Side-chain preferences of a minibinder against m-AAA protease-interacting protein 1

The site on mitochondrial m-AAA protease-interacting protein 1 poses a mixed chemical problem: a binder must cover aromatic and aliphatic side chains on a set of strands while accommodating the acidic and basic groups around them. All structures and effects here are computed, not measured, with each effect drawn from a comparison of modelled interfaces.

Target: MELLFGSSFVYLARDSHQRAFALVSKLLSECKFDALEELVAHEVLQKLKEKCVLLPDNHKSALAAAADEIMYTTTGDVGIFYDKSGRKYVSILMRFWYLTSADLPDETPDGTKVFQIVIGDENVKETKRLLTADYEFHREFTQGVQPHWIITRIEHSKILE

Starting binder: QKRPDRIRELAKKIVRSLKERLSDSGSADEDEQAEIIAELIPEIFREDDISVTKEELREFFQYAMERVR

Folding the sequences together gives this model.
Amino acid sequence: MELLFGSSFVYLARDSHQRAFALVSKLLSECKFDALEELVAHEVLQKLKEKCVLLPDNHKSALAAAADEIMYTTTGDVGIFYDKSGRKYVSILMRFWYLTSADLPDETPDGTKVFQIVIGDENVKETKRLLTADYEFHREFTQGVQPHWIITRIEHSKILE
Amino acid sequence: QKRPDRIRELAKKIVRSLKERLSDSGSADEDEQAEIIAELIPEIFREDDISVTKEELREFFQYAMERVR
Repeated sequence: MELLFGSSFVYLARDSHQRAFALVSKLLSECKFDALEELVAHEVLQKLKEKCVLLPDNHKSALAAAADEIMYTTTGDVGIFYDKSGRKYVSILMRFWYLTSADLPDETPDGTKVFQIVIGDENVKETKRLLTADYEFHREFTQGVQPHWIITRIEHSKILE
Repeated sequence: QKRPDRIRELAKKIVRSLKERLSDSGSADEDEQAEIIAELIPEIFREDDISVTKEELREFFQYAMERVR
């Protein structure tokens, strides 16, 4: 898949976004909202605070994804726009497919299935669940401004919507 | 016998099943393809009592998606 900026840009951005997802999801699972203030848009973070503190511990644990737990990443909508001042912005919606050891039911309350996979070898096996999360990243590309991603949308399917 | 060959054969099974489902459903974007693969994995791995490492599963996902595009 290629963006308007070429394949090299998409490749670098994808790897960066996986690392950002791993960092932010872990901080979110630990309710470390102060650390998220520089990484997540303010209005989004305020809503997340209200939702996350109500989650059971097993659901909070299911938010975290270490980098080696990310199995696949898809890129959705990509937006390029300019504001009134002429600043250039790029938004990228990404979906992450990740494994968790969190103890979740086989179906969510709304009946959505939670896929289970056995990870390991013949001696040590662990059943993990495969979940999805959707993160939207915004980045200013104005000349002279240091690039910085801000997350403008966070959804963890079946857990945090 | 050889673990890499076994994983490759399972990936071929999933690619075939995925292509059959796409033929039935009509259109599928990358998210839909990944969802179908995620659904098929537990079915196929359970039938053969197979477990995989995280790296193998990641490679498996990538392989299956590349073969369908």

The 69-residue binder engages the target through its second and third helices and the loop between them. Mutations always refer to the binder. Each variant is compared with the reference, the best design so far, and its mutations are carried forward only if it improves on that design.

The first variant is Ile41Trp + Lys54Glu. Ile41 rests on target Ile117, while helix 3 residue Lys54 forms salt bridges with target Asp68 and Glu69. Predicted affinity falls. Trp41 finds no stable partner, and Glu54 pairs with target Lys128 but lies near three target carboxylates. Repulsion and lost packing may both contribute.

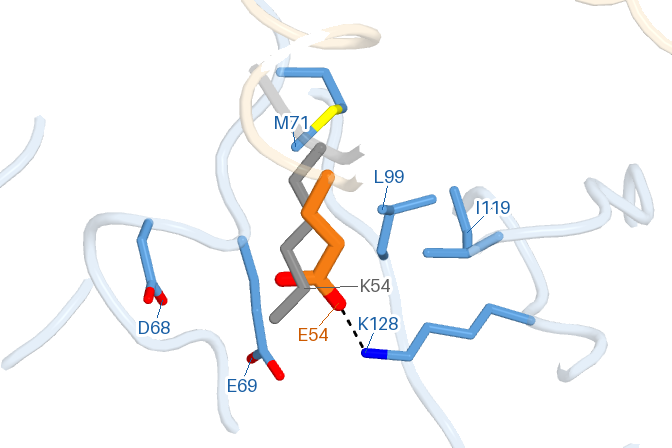
Lys54Glu, with the old side chain in gray, the new one in orange and target residues, including Asp68, Glu69 and Lys128, in blue. Here and below, any dashes link polar atoms that lie close in one sampled model; a bond that most other predictions lack is treated as absent in the text.

Glu30Asn + Val52Gln alters a helix 2 residue that hydrogen-bonds to target Tyr72 and a loop residue whose backbone bonds to target Val118 and Gly120. The pair is predicted to be harmful. Asn30 retains only packing on target Thr74, and Gln52 touches target Ile117 but loses the Val118 bond. Weaker backbone pairing is one possible cause.

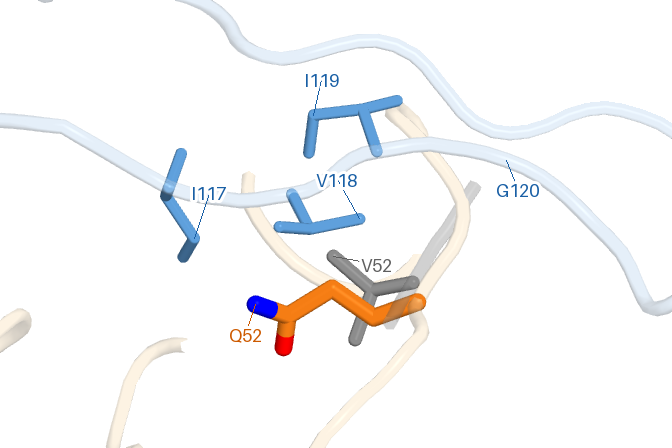
Val52Gln beside target residues Ile117 to Gly120.

Glu30Asp + Arg69Ala replaces two hydrogen-bond partners of target Tyr72, one at the binder's C-terminus. Predicted affinity is essentially unchanged. Both bonds disappear, suggesting that neither is essential in this design.

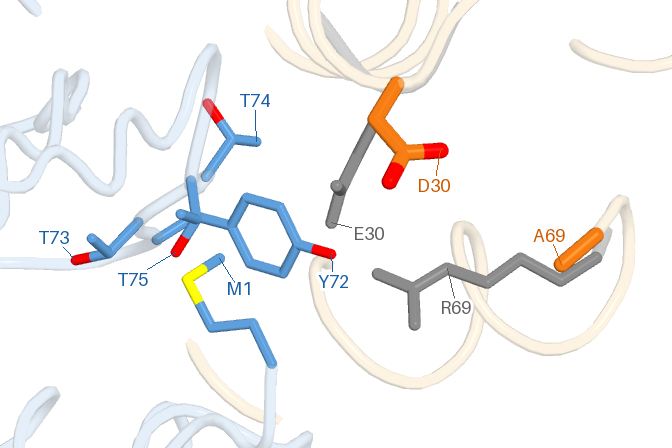
Glu30Asp + Arg69Ala near target Tyr72 and Thr74.

In Ala38Pro + Arg69Gly, the terminal arginine changes along with a helix 2 alanine lying against target Phe115. The mutations are predicted to be harmless. Pro38 packs on target Trp97, and binder Glu30 and Asp31 lose their hydrogen bonds to the target. New packing may offset those losses, although proline generally strains a helix.

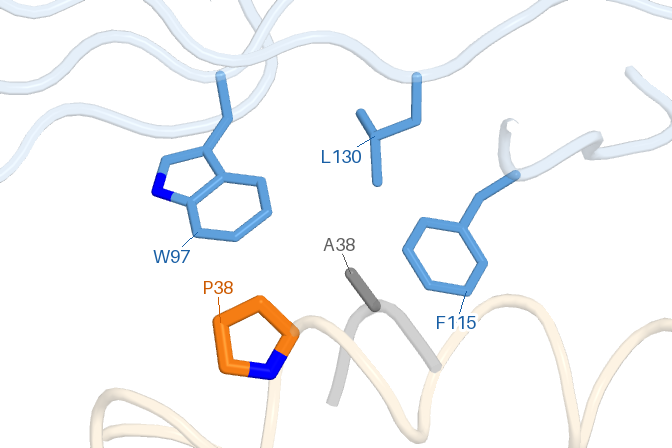
Ala38Pro with target Trp97, Phe115 and Leu130.

Ala38Leu + Lys54Ala enlarges the side chain on target Phe115 and shortens the one paired with target Asp68 and Glu69. Predicted affinity drops. Leu38 reaches target Trp97, Phe115 and Leu130, whereas Ala54 makes only glancing contacts. The missing salt bridges probably outweigh any benefit from leucine.

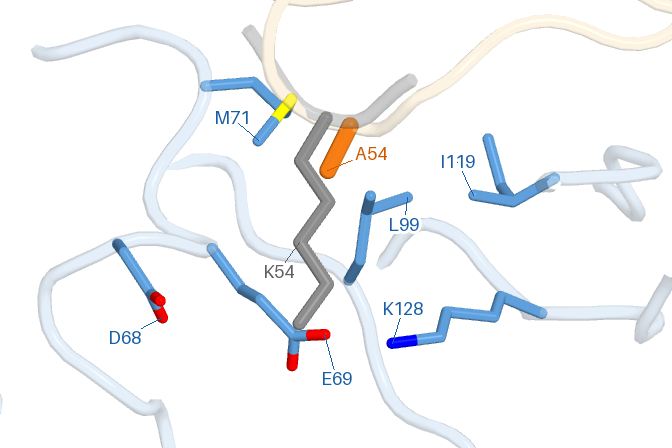
Lys54Ala near target Asp68, Glu69 and Leu99.

Ser51Arg + Arg58Tyr changes two residues that bond to the target backbone, loop Ser51 at Gly120 and helix 3 Arg58 at Asp68 and Ile70. The predicted effect is neutral. These bonds are lost, and Arg51 sits near the like charge of target Lys125. Tyr58 still packs on target Met71, and a new bond from binder Gln62 to that methionine's backbone may compensate.

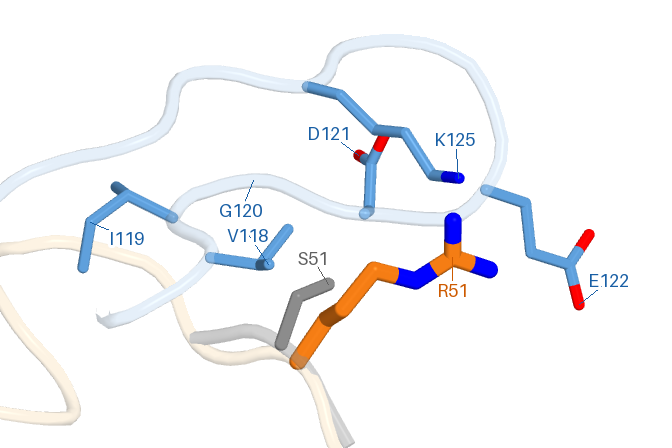
Ser51Arg beside target Val118, Gly120 and Lys125.

Asp31Gly + Ala38Glu removes a helix 2 side chain that engages target Thr74 and Arg95, and replaces the alanine on target Phe115. Predicted affinity holds steady. The salt bridge to Arg95 is gone, but Glu38 packs on target Trp97 and hydrogen-bonds to target Thr132, possibly trading one polar anchor for another.

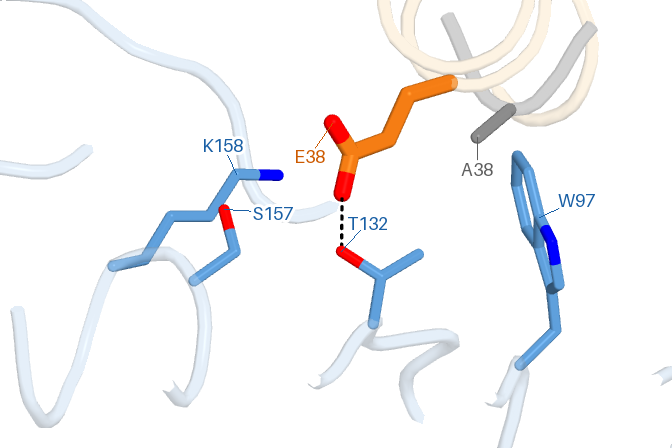
Ala38Glu near target Trp97 and Thr132, with the old binder overlaid on the new pose.

Ala34Ile + Glu39Arg involves two helix 2 residues, the first against target Tyr72 and Trp97, the second against target Phe115. The combination is predicted to be harmless. Both new side chains keep the same partners, so position 34 apparently has room for more bulk and position 39 seems indifferent to charge.

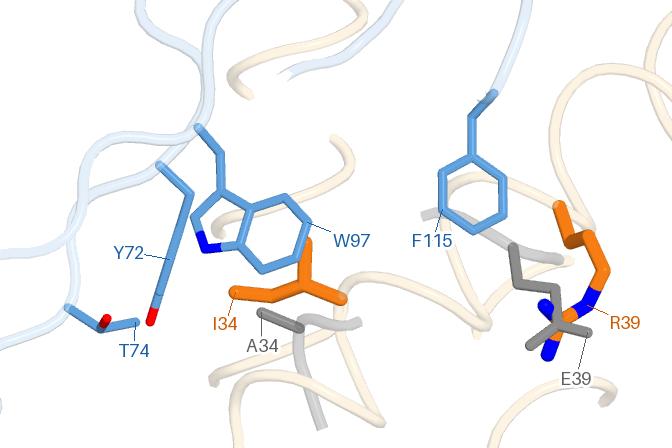
Ala34Ile + Glu39Arg with target Tyr72, Trp97 and Phe115.

Ala34Gly + Phe61Tyr approaches target Tyr72 from both helices: Ala34 touches it and target Trp97, and Phe61 touches it and target Leu130. Here predicted affinity falls. Gly34 only grazes Trp97, while Tyr61 keeps its partners and adds target Met71. Glycine gives up packing and tends to destabilize helices, though the added hydroxyl may also be costly.

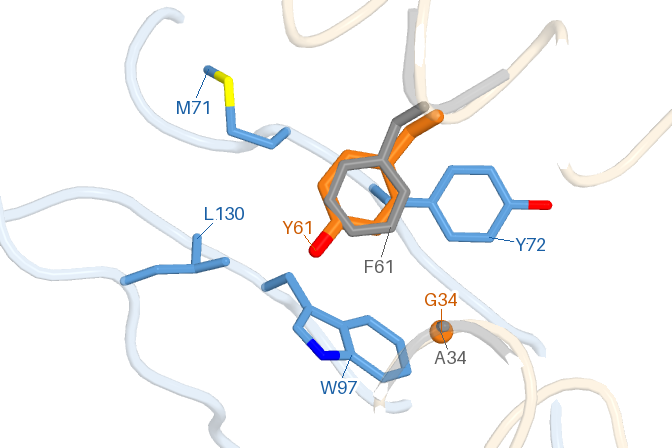
Ala34Gly + Phe61Tyr among target Met71, Tyr72, Trp97 and Leu130.

Glu35Lys + Arg58Tyr reverses a helix 2 charge beside target Phe115 and again replaces the arginine bonded to the target backbone. No clear change in affinity is predicted. Lys35 hardly reaches target Trp97, suggesting that the original glutamate contributes little. Tyr58 stays on target Met71, and the possibly compensating bond from binder Gln62 reappears.

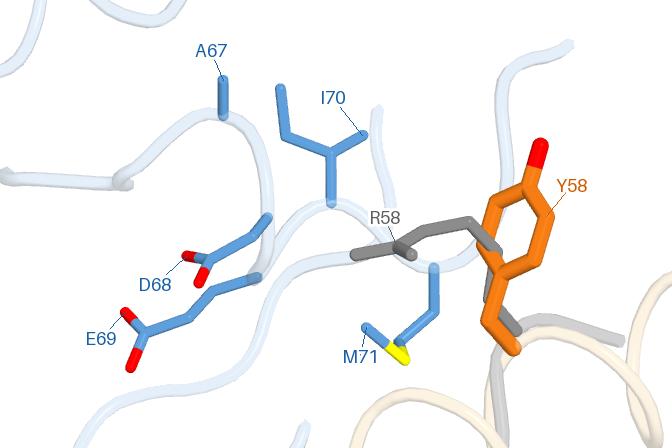
Arg58Tyr beside target Asp68, Ile70 and Met71.

Asp31Ala + Ala38Tyr trims the partner of target Thr74 and Arg95 and puts a ring in place of the methyl on target Phe115. Predicted affinity stays level. Tyr38 spans target Trp97, Phe115 and Leu130 and bonds to the Leu130 backbone, which may balance the polar contacts lost at binder positions 30 and 31.

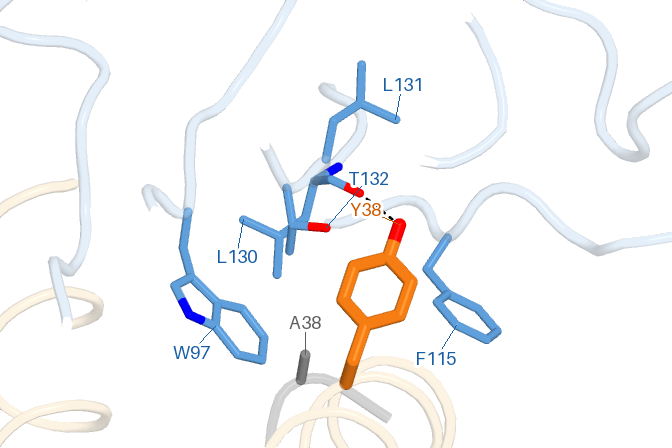
Ala38Tyr with target Trp97, Phe115 and Leu130.

Glu20Ala + Glu30Asp combines a helix 1 position that has no lasting target contact with the glutamate bonded to target Tyr72. This is predicted to be harmless. Asp30 packs only on target Thr74, again implying that the Tyr72 bond is dispensable in the starting design.

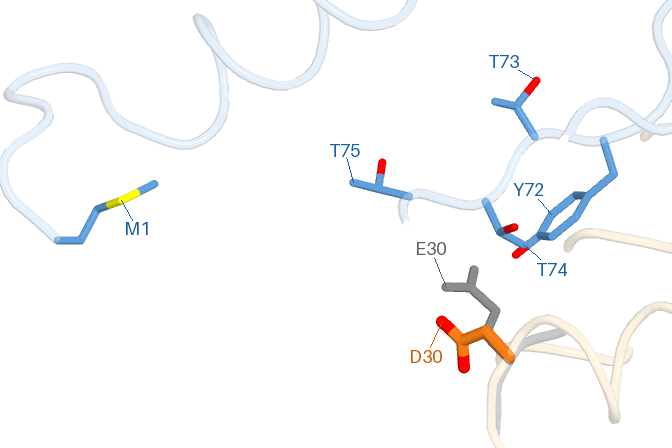
Glu30Asp beside target Tyr72 and Thr74.

Glu35Asp + Ser51Asn shortens the acid lying on target Phe115 and changes the loop serine that contacts target Val118, Gly120 and Lys125. Predicted affinity rises sharply, and this variant becomes the reference. Asp35 forms a salt bridge with target Arg95 and both packs on and hydrogen-bonds to target Trp97, while Asn51 keeps the Val118 and Gly120 contacts. Binder Ala38 shifts from Phe115 to target Leu130, and binder Phe61 meets Trp97. The well-placed short carboxylate is the likelier cause, but neither mutation is tested alone.

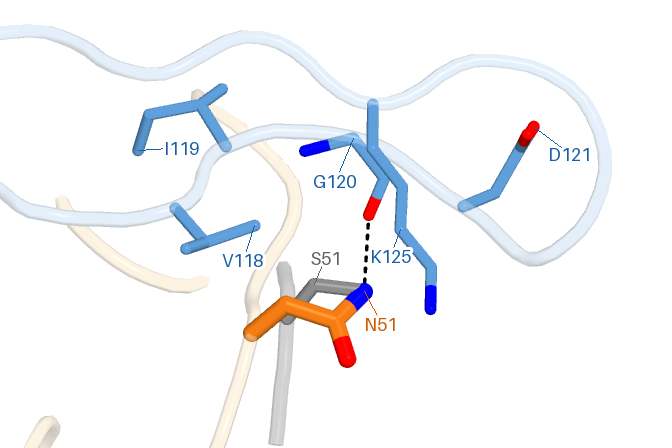
Ser51Asn beside target Val118, Gly120 and Lys125.

Lys54His + Phe61Tyr alters the lysine paired with target Asp68 and Glu69 and the ring now resting on target Tyr72 and Trp97. It is predicted to be very harmful. His54 hydrogen-bonds to target Lys128 but forms neither salt bridge, and Tyr61 exchanges Trp97 for target Met71. Histidine, being shorter and mostly uncharged, is probably a poor substitute for lysine, and the altered aromatic packing may add to the cost.

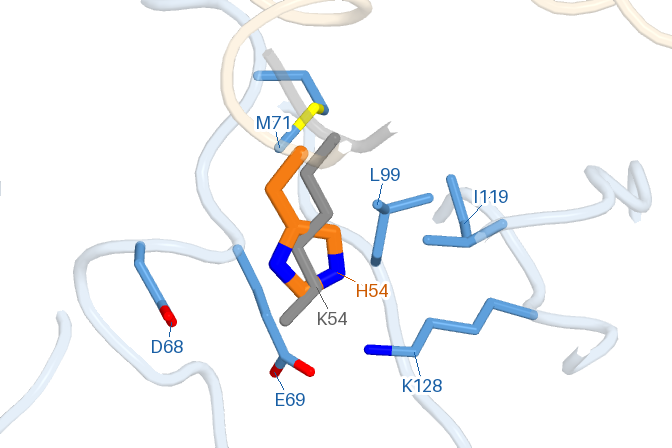
Lys54His near target Asp68, Glu69, Ile119 and Lys128.

Glu30Gln + Met65Ile changes two neighbours of target Tyr72, the hydrogen-bonded glutamate and a helix 3 methionine packed against the ring. Predicted affinity falls steeply. Both replacements preserve the original contacts, so the contact pattern does not explain the loss.

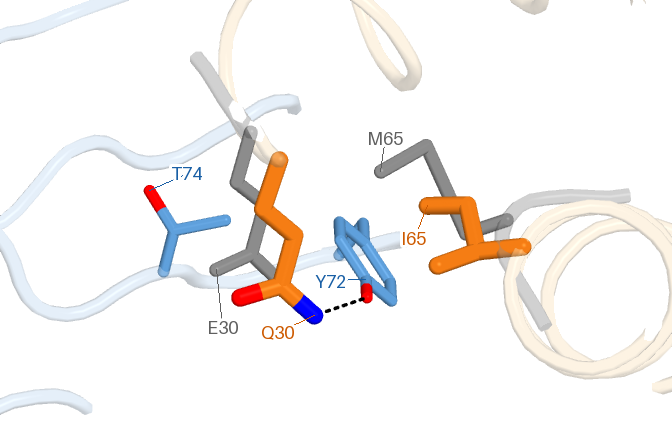
Glu30Gln + Met65Ile with target Tyr72 and Thr74.

Asp31Ser + Asp48Asn removes two negative charges from helix 2. In the reference, Asp31 bonds to target Thr74 and packs on target Arg95 without a salt bridge, and Asp48 has no regular target partner. The pair is predicted to be helpful and is carried into a new reference. Ser31 keeps both contacts, Asn48 stays clear of the target, and the binder loop loses two hydrogen bonds to the target backbone. The contacts do not account for the gain, though with binder Asp35 already pairing with Arg95, a second acid nearby may be unnecessary.

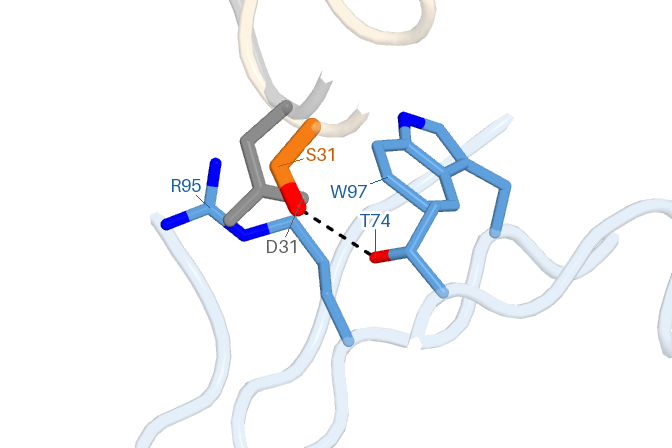
Asp31Ser with target Thr74, Arg95 and Trp97.

Ala34Gly + Gln62Glu removes the methyl against target Tyr72 and Trp97 and adds charge to a helix 3 residue that only brushes Tyr72. Predicted affinity declines. Glu62 packs on Tyr72, but Gly34 makes little contact and binder Asp35 loses its packing on Trp97. This second loss involving glycine suggests that position 34 needs a side chain.

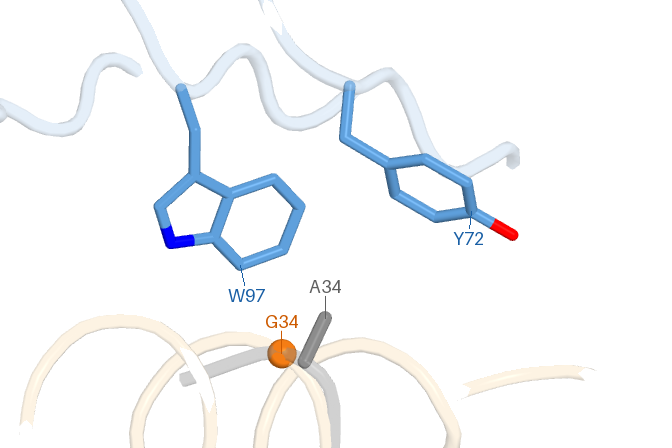
Ala34Gly beside target Tyr72 and Trp97.

Asp35Glu + Ala38Ile lengthens the acid held by target Arg95 and Trp97 and enlarges the alanine on target Leu130. A large fall in affinity is predicted. Glu35 loses both partners and lies loosely near target Ser157 and Lys158. Ile38 packs broadly, including on target Trp97 and Phe115, while binder Glu30 and Ser31 lose their bonds to target Tyr72 and Thr74. The result fits a need for the shorter acid, although isoleucine may also displace the helix.

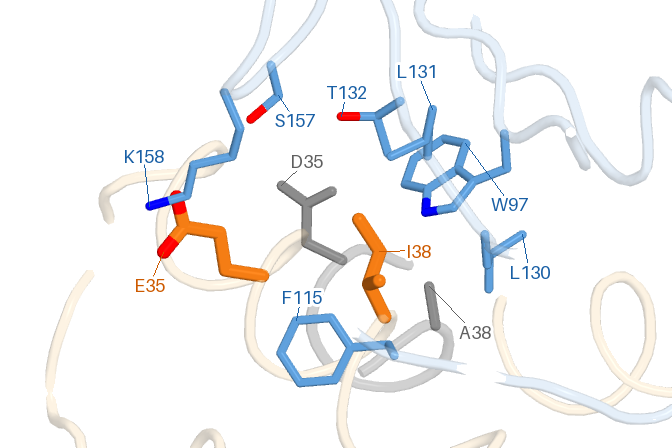
Asp35Glu + Ala38Ile near target Trp97, Phe115, Leu130, Ser157 and Lys158.

Arg46Leu + Phe61Ser replaces a helix 2 arginine in marginal contact with target Phe115 and the ring lying on target Tyr72 and Trp97. The change is predicted to be strongly harmful. Leu46 has no persistent partner, Ser61 reaches only Tyr72, and binder Glu30 and Ser31 again lose their hydrogen bonds. Removing the ring probably leaves the aromatic patch poorly filled.

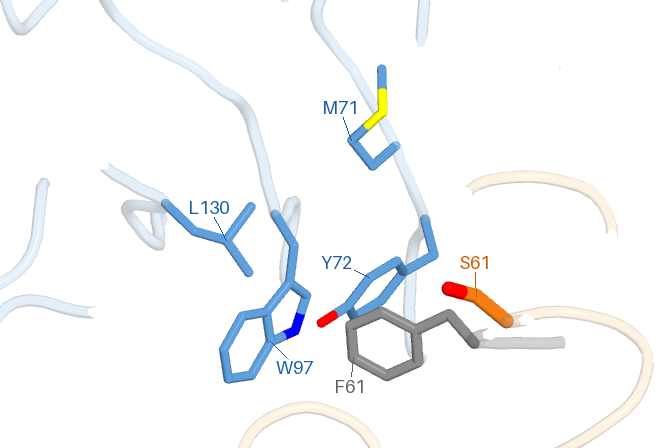
Phe61Ser among target Met71, Tyr72, Trp97 and Leu130.

The best design overall carries Asp31Ser + Glu35Asp + Asp48Asn + Ser51Asn. Its interface is modelled with confidence, and its predicted affinity is far above that of the starting binder.

Final binder: QKRPDRIRELAKKIVRSLKERLSDSGSADESEQADIIAELIPEIFRENDINVTKEELREFFQYAMERVR

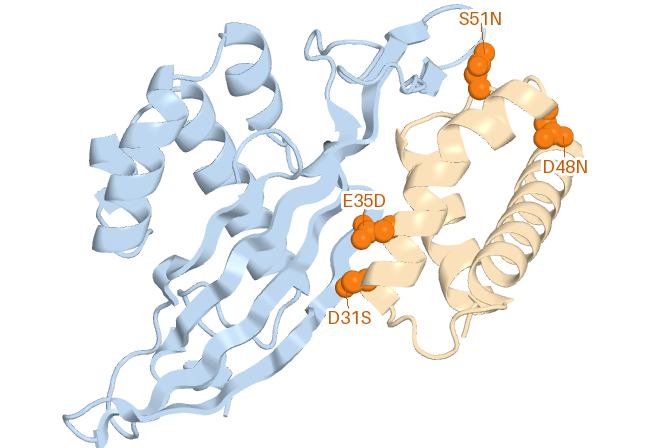
The final complex, with the target in pale blue, the binder in pale orange and side chains that differ from the start as orange spheres.

The predictions favor a binder that covers the target's aromatic patch and places matching charges on either side, although paired mutations make each assignment an inference. On helix 2, they favor aspartate at position 35 for target Arg95 and Trp97, a small hydrogen-bonding residue such as serine at 31 for target Thr74, and a nonpolar side chain at 34 for target Tyr72 and Trp97. On helix 3, they favor phenylalanine at 61 against the same two rings and lysine at 54 for target Asp68 and Glu69. The best design also keeps binder Leu57 on target Met71 and Leu99, and pairs Asn51 and Val52 with target Val118 and Gly120, respectively.

Binder positions 38, 39, 58 and 69 accept substitutions in the starting design, but extra bulk at 38 brings no predicted gain in any variant. The predictions argue against glycine at 34, returning to glutamate at 35, losing the positive charge at 54, and tyrosine or serine at 61. They also disfavor Val52Gln with Glu30Asn, and Met65Ile with Glu30Gln, even though the latter pair leaves its contacts intact.